Mutating a minibinder against a PLD phosphodiesterase domain-containing protein

Target, from an Omnitrophica bacterium: MALTKNRLPVGDWLTGAIKPNQVNVGTTPTPLPTTALNHRRSIIVYNNGSNTVYLGDANVTVGNGLPMPPGGSYSFKLDVGVVLYGVVASGTEDVRILEGS

Starting minibinder, 93 residues: SRAIERARRFVRKLVDLLGEGNPFLDELKREIERELDRLARELRSDSEESQRRILRALARIVERAIRRAERRGNPKGVPLAQFILMALEMVNQ

Modelled complex:
Amino acid sequence: MALTKNRLPVGDWLTGAIKPNQVNVGTTPTPLPTTALNHRRSIIVYNNGSNTVYLGDANVTVGNGLPMPPGGSYSFKLDVGVVLYGVVASGTEDVRILEGS
Amino acid sequence: SRAIERARRFVRKLVDLLGEGNPFLDELKREIERELDRLARELRSDSEESQRRILRALARIVERAIRRAERRGNPKGVPLAQFILMALEMVNQ
Repeated sequence: MALTKNRLPVGDWLTGAIKPNQVNVGTTPTPLPTTALNHRRSIIVYNNGSNTVYLGDANVTVGNGLPMPPGGSYSFKLDVGVVLYGVVASGTEDVRILEGS
Repeated sequence: SRAIERARRFVRKLVDLLGEGNPFLDELKREIERELDRLARELRSDSEESQRRILRALARIVERAIRRAERRGNPKGVPLAQFILMALEMVNQ
């Protein structure tokens, strides 16, 4: 038997950083969050607003983004060098963020 | 143990992030804190086994809260609990 699971990259949450944040996402691509957690490996985003937020890179549009409706959330494994963006059709929406390293 | 204290801080951060004063979150927080008190009396170490046991216990509480929100017709509670469950999965990696 030759499991290499040990698994494991087990995130050791006793020693890893967990950083909450909040961003008001507008009609231009808005970074999520404004300043990333150092050595981030993962991010969760949550739409605490009333209208859909569209997720993507710095070129995201409401036409090409991944829709995150109100109450929706997504988890991504993104290193700190990869910036997630959101955009909305009008106004602003309250997006809540949790980063982990 | 340090694992229990980090779990308390984690839950506090999540509740603060999602909105203080929410009765569903307040009830969930109280349930989680009671379980952490129980585990603090049982667990002596910060081993991987203790950490996994803490995370499993919290996940079960959150899953029960989802079912409770569904029974009560609390549609806003379900997304909040799902976010917390997702956060528990993130830290378990």

The site on the target had two neighbouring parts. A helical segment presented W13 and L14, which were met mainly by helices 1 and 3 of the binder. Beside it, strands carried the largely nonpolar side chains of I18, P20, I44, Y46 and L98, along with the polar S73, S75 and R96. Binder helices 1 and 4 lay across these strands.

All structures and binding changes here were computed by a predictive model, not measured. Each step mutated the parent, meaning the best design up to that point.

Step 1. P79N and M86K, both in binder helix 4, gave a variant predicted to bind better. The asparagine rested against target G71, as the proline had. The methionine had lain along target I44, S73, Y74 and S75, whereas the lysine kept I44 and S73 and made a hydrogen bond to S73. Lysine's nonpolar stem and polar tip may suit this mixed surface, although neither mutation was tested alone. Binder Q51 lost its hydrogen bond to target W13. Both mutations were carried forward.

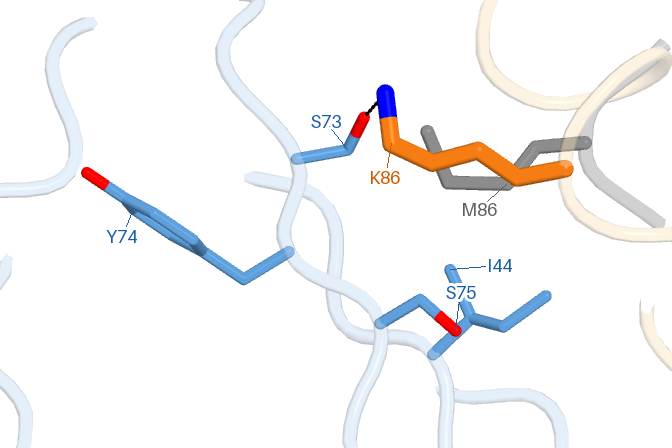
M86K beside target I44, S73, Y74 and S75, with the old side chain in gray, the new one in orange and target residues in blue. In every panel, a dashed line is a polar contact in that particular model; only those that persist from model to model count as bonds in the text.

Step 2. With A87Q and M90K, further along helix 4, the design was predicted to bind far worse. The glutamine packed against target I44, which the alanine had only grazed. The lysine gave up the methionine's contacts with target S42, I44, L98, E99 and G100 for packing and a hydrogen bond at S75. The binder shifted, its R9 reaching target L14, G16 and I18 while its K86 lost packing on I44 and S73. A charge may be unwelcome beside this partly nonpolar patch. The parent was kept.

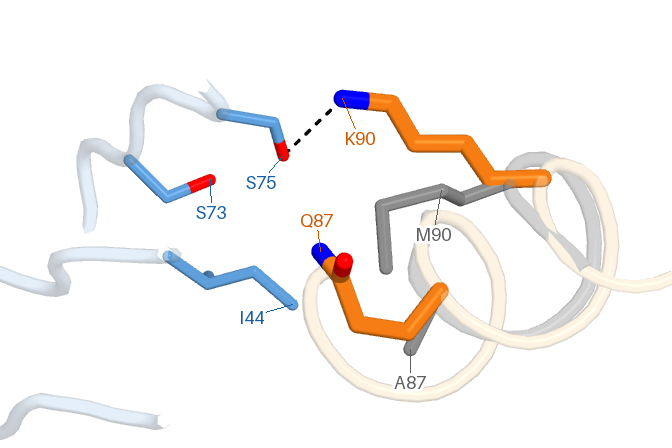
A87Q and M90K near target I44, S73 and S75, with the old binder laid onto the new pose.

Step 3. V91L, near the end of helix 4, left predicted binding about the same. Leucine touched target W13 and I18 just as valine had, and binder Q51 regained its hydrogen bond to W13. The extra carbon apparently offered little, and valine stayed.

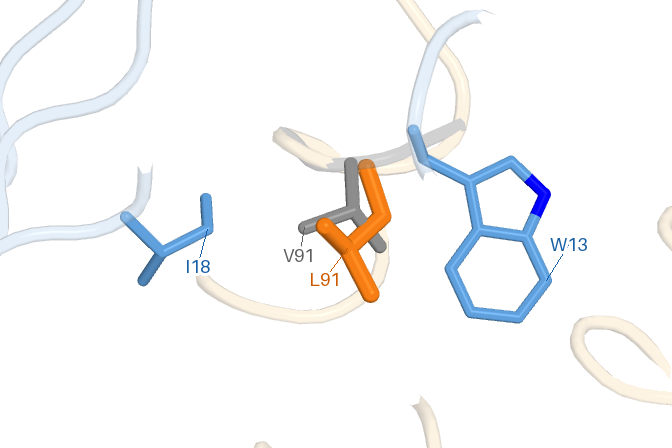
V91L with target W13 and I18.

Step 4. A3F put an aromatic ring near the start of helix 1, and the variant was predicted to bind about as well as the parent. The alanine's backbone had formed a hydrogen bond with target W13, while the phenylalanine leaned on target L14 instead. This looked like an even trade, and it was not adopted.

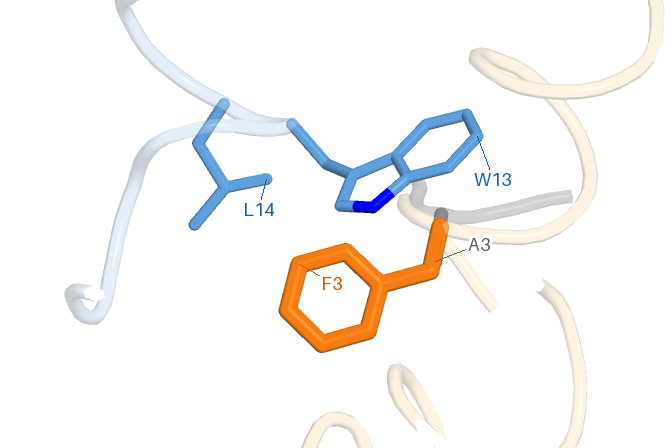
A3F with target W13 and L14.

Step 5. R6L, one turn along helix 1, made no appreciable difference to predicted binding. The long arginine had stretched over target W13, L14 and T15. Leucine reached only L14, and the binder moved on the site. A nonpolar contact with L14 may have been enough here, but the parent remained in place.

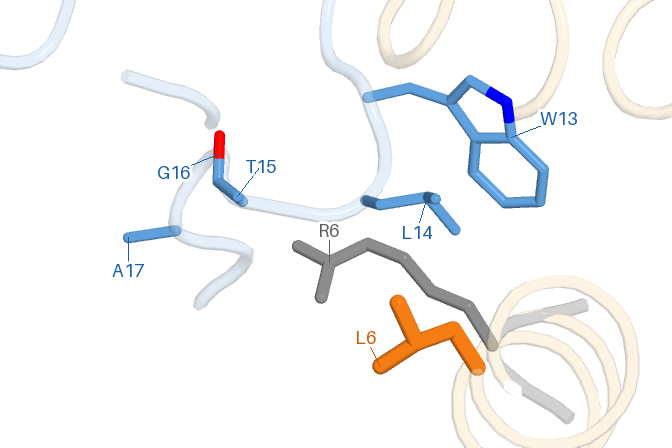
R6L beside target residues W13 through A17.

Step 6. After E48Y in helix 3, predicted binding was essentially unchanged. The glutamate had only brushed target L8, and the tyrosine found no consistent partner, although the pose shifted. A large ring presumably adds little where it has nothing to lie against. The mutation was dropped.

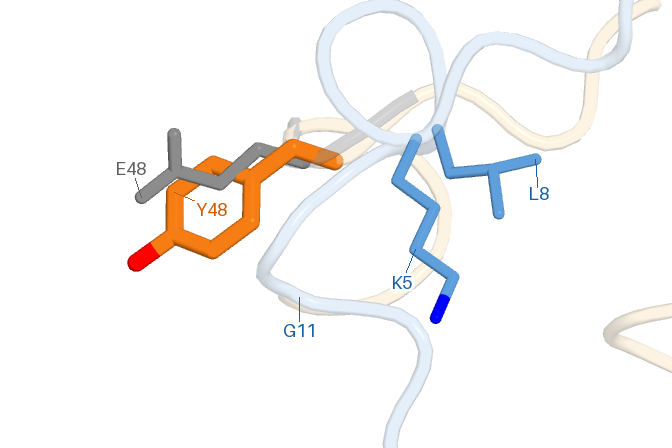
E48Y with target K5, L8 and G11.

Step 7. L17R in helix 1 came with K86E in helix 4, and the variant was predicted to bind far worse. In the parent, binder L17 packed against target P20, R96 and L98 and bonded to R96 through its backbone, while binder K86 engaged target I44 and S73. The variant could not be placed reliably, so its contacts were unknown. An arginine next to target R96 could bring like charges together, and the charge reversal at binder position 86 could disturb the bond to S73. Either might have been responsible, and both were discarded.

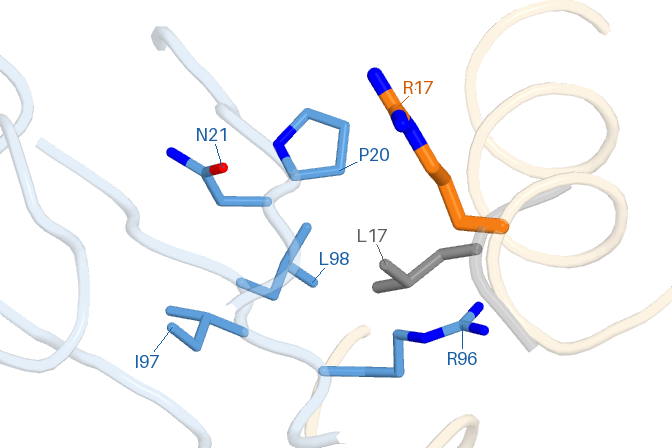
L17R with target P20, N21, R96, I97 and L98.

Step 8. The helix 4 pair L80N and N92I was predicted to bind worse. Binder position 80 exchanged packing against target Y46 for a hydrogen bond to it, while position 92 had no lasting target contact before or after. The contacts point toward L80N, since an exposed hydrogen bond competes with water and may not repay lost packing. An indirect effect of N92I remained possible, and neither was kept.

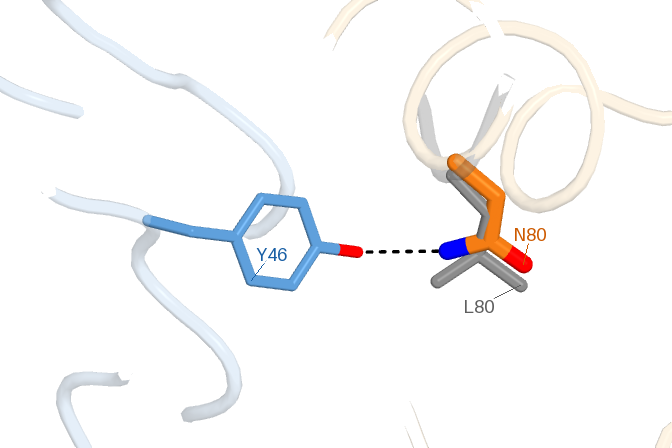
L80N with target Y46.

Step 9. V91F enlarged the side chain near the end of helix 4 and was predicted to bind worse. The ring kept target I18 and reached G100, but lost the valine's contact with W13. Binder Q51 also came off W13, although binder K86 gained a hydrogen bond to the backbone of target S73. Since leucine had been tolerated, phenylalanine was probably too bulky or rigid for this spot. Valine was retained.

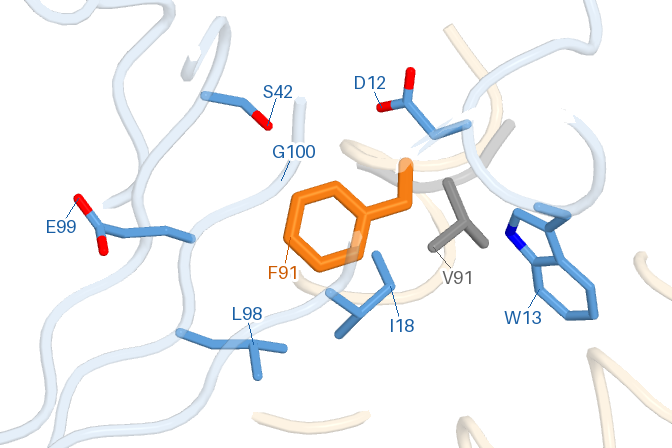
V91F among target residues including W13, I18, L98 and G100.

Step 10. Combining R2M in helix 1 with M90Y in helix 4 made predicted binding far worse. Binder position 2 stayed clear of the target. The tyrosine kept target S42 and I44, but left L98, E99 and G100 for S75 and K77, bonding to the K77 backbone. The pose shifted, adding contacts with target V10, W13 and L14 while binder K86 lost target I44. The large ring may have forced a poorer seating of helix 4, and the variant was set aside.

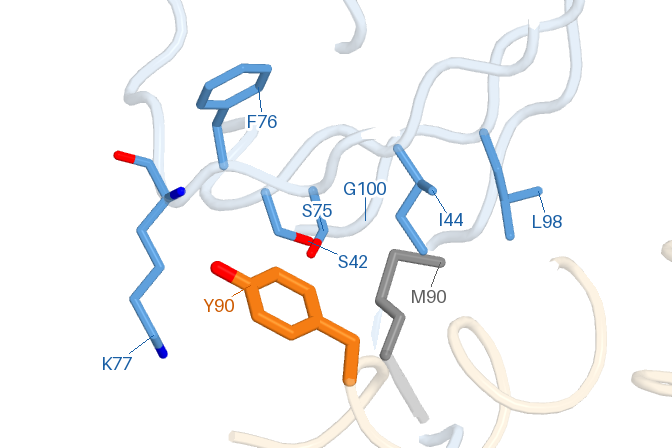
M90Y among target residues including S42, I44, S75 and K77.

Step 11. A variant with L14F in binder helix 1 and E48R in helix 3 was predicted to bind far worse. The phenylalanine touched target L98 as the leucine had, and binder position 48 merely swapped a glancing contact with target L8 for one with G11. These contacts did not explain so large a loss. The parent stood.

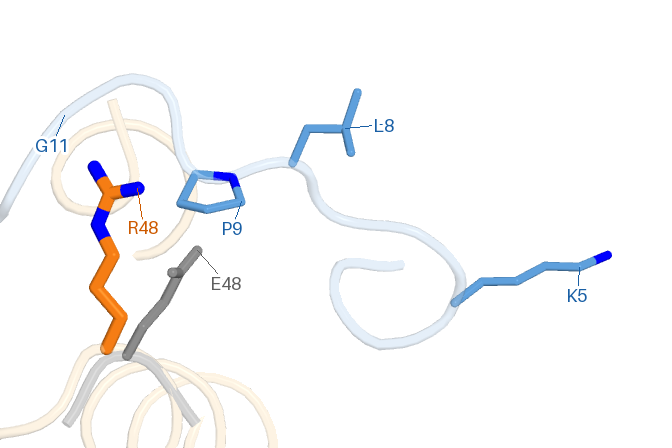
E48R with target K5, L8, P9 and G11.

Step 12. L17V and L18V shortened adjacent side chains in helix 1, and the result was predicted to bind far worse. Binder V17 kept target P20 and R96, including the backbone hydrogen bond, but no longer reached L98. Binder V18 still touched target Y46, and binder Q51 gained a bond to the backbone of target G11. Valine has less reach than leucine and is less suited to a helix, and either property could have mattered at either position. Both leucines stayed.

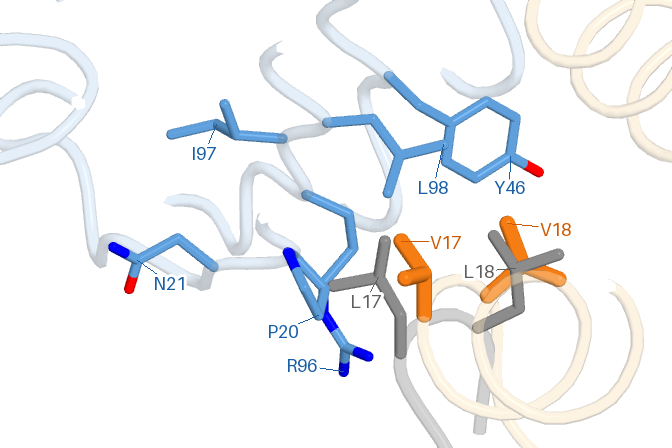
L17V and L18V with target residues including P20, Y46, R96 and L98.

Step 13. A87Q returned in helix 4, now with M90L, and the design was predicted to bind better. The glutamine again packed against target I44, while the leucine left the methionine's broad patch and only skimmed target S75. In the shifted pose, binder R9 lay on target I18 and bonded to the G16 backbone, binder L17 traded target L98 for I97, and binder Q51 and L55 left target W13. This variant differed from that of step 2 only at position 90, so leucine was clearly preferred to lysine there, perhaps for being compact and uncharged. The gain over the parent could not be assigned to either mutation alone. Both were carried forward.

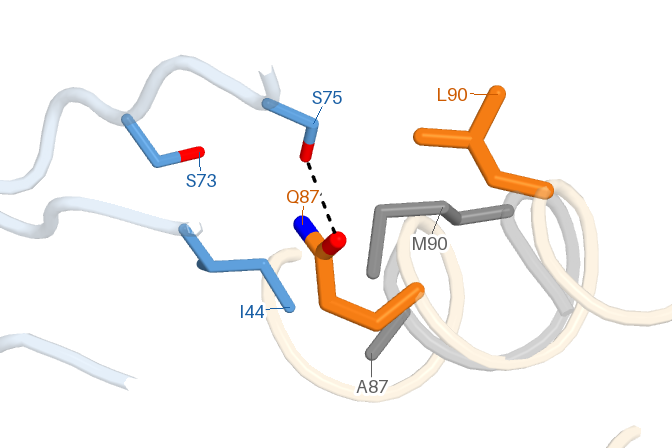
A87Q and M90L near target I44, S73 and S75, with the old binder laid onto the new pose.

Step 14. L80H, in helix 4, was predicted to bind better than the new parent. Histidine packed against target Y46 as leucine had. Elsewhere, binder K76 gained a hydrogen bond to the backbone of target N48, and binder L17 recovered target L98. Binder F10 lost target I18, and binder N79 lost hydrogen bonds it had been making to target Y46 and the G71 backbone. Unlike the asparagine of step 8, histidine offered polarity while still packing on the tyrosine, which may explain its success, though the rearranged neighbours could also have contributed. This variant became the parent.

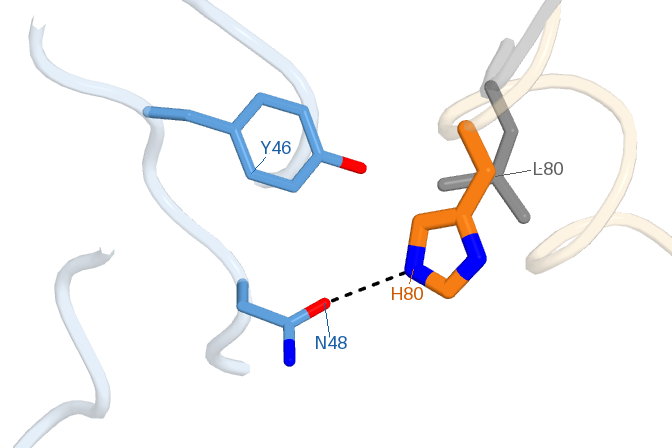
L80H with target Y46 and N48.

Step 15. L55I moved a side-chain branch in helix 3, and predicted binding became worse. The leucine had lightly touched target L14, whereas the isoleucine made no steady contact. Binder L17 lost target L98, although binder Q87 gained a hydrogen bond to target S75 and binder V91 reached target W13. Branching closer to the backbone may have altered how the binder's helices sat together. The mutation was rejected.

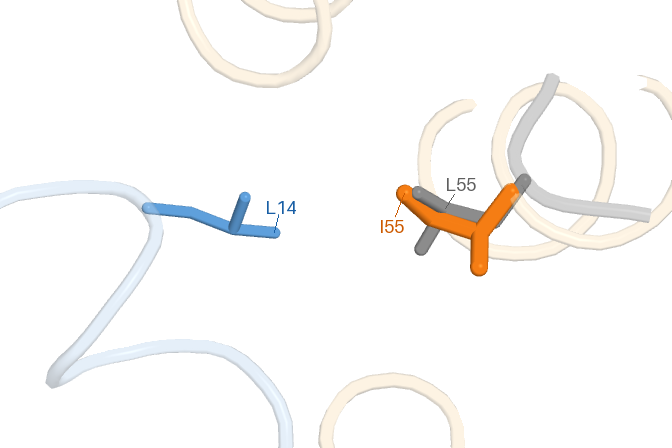
L55I with target L14.

Step 16. With L18Y in helix 1, the binder was predicted to bind far worse. The leucine had rested on target Y46, but the variant gave no dependable pose from which to read new contacts. The longer, rigid tyrosine may not have fitted the space that leucine filled. The parent was unchanged.

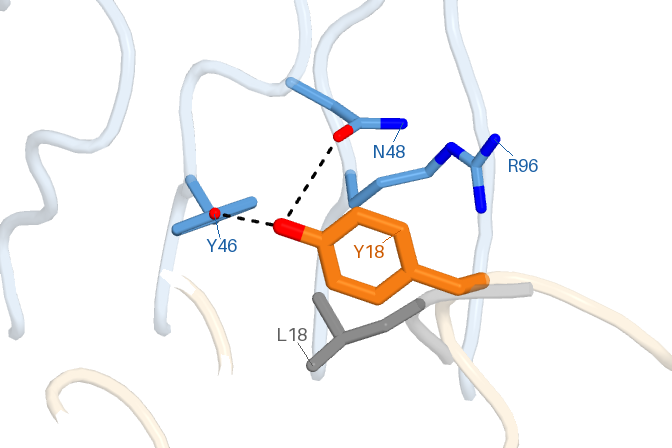
L18Y with target Y46, N48 and R96.

Step 17. R9Y, in helix 1, was predicted to bind far worse. The arginine had lain on target I18 while hydrogen bonding to the backbone of target L14 and G16. Tyrosine kept the I18 packing but bonded to the I18 backbone instead. The binder shifted, with its L17 leaving target L98 and its Q51 and V91 leaving target L14. Arginine's forked tip can bridge backbone carbonyls, a role that a hydroxyl probably could not fill. Arginine was kept.

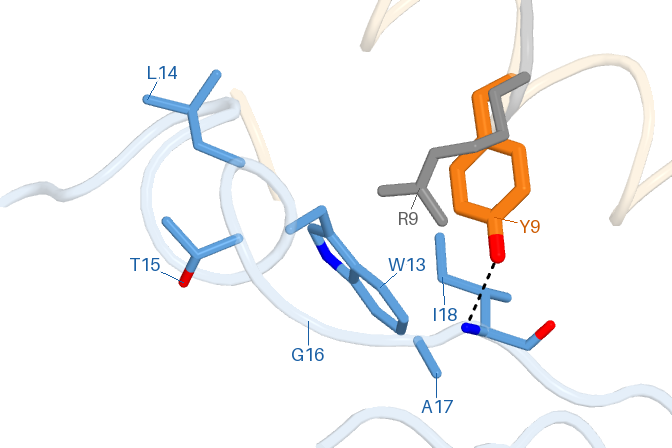
R9Y beside target residues W13 through I18.

The best design was the one from step 14, carrying P79N, L80H, M86K, A87Q and M90L. It was predicted to bind far better than the starting design, and its interface was modelled with confidence.

Final sequence: SRAIERARRFVRKLVDLLGEGNPFLDELKREIERELDRLARELRSDSEESQRRILRALARIVERAIRRAERRGNPKGVNHAQFILKQLELVNQ

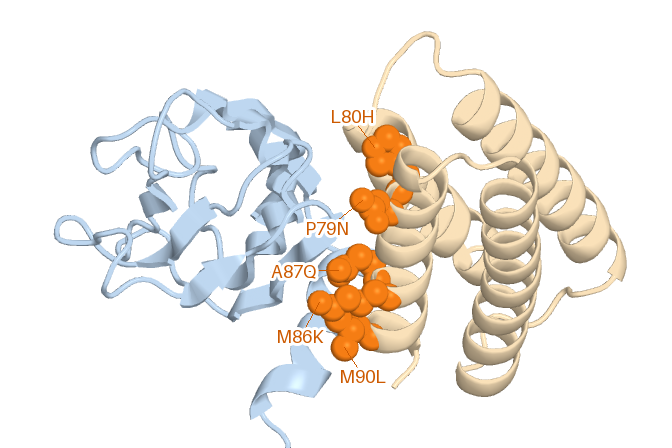
The final complex, with the target in pale blue, the binder in pale orange and the side chains that differ from the start as orange spheres.

On binder helix 1, the predictions favored leucines at positions 14, 17 and 18, covering target P20, Y46, R96, I97 and L98. Every variant that made these leucines smaller, aromatic or charged was predicted to bind far worse, although only L18Y was tested alone. In the final pose, arginine was also preferred at binder position 9, where it held the target backbone at L14 and G16.

On helix 4, the predictions favored polar side chains that could also pack or form hydrogen bonds: binder H80 against target Y46, binder Q87 against target I44, binder N79 at target G71 and binder K86 bonded to target S73. Of these, only H80 had its benefit isolated. Among them, the unmutated binder F83 spanned target I44, Y46 and S73. Binder position 90 did best as leucine alongside Q87, while variants with lysine or tyrosine there fared far worse. Position 91 accepted valine or leucine more readily than phenylalanine, and position 55 in helix 3 preferred leucine to isoleucine.

Single mutations at binder positions 3, 6 and 48 changed little. Overall, the predictions favored preserving the leucine contacts and the arginine's backbone bonds, adjusting the face of helix 4, and avoiding bulky aromatic substitutions at established contacts.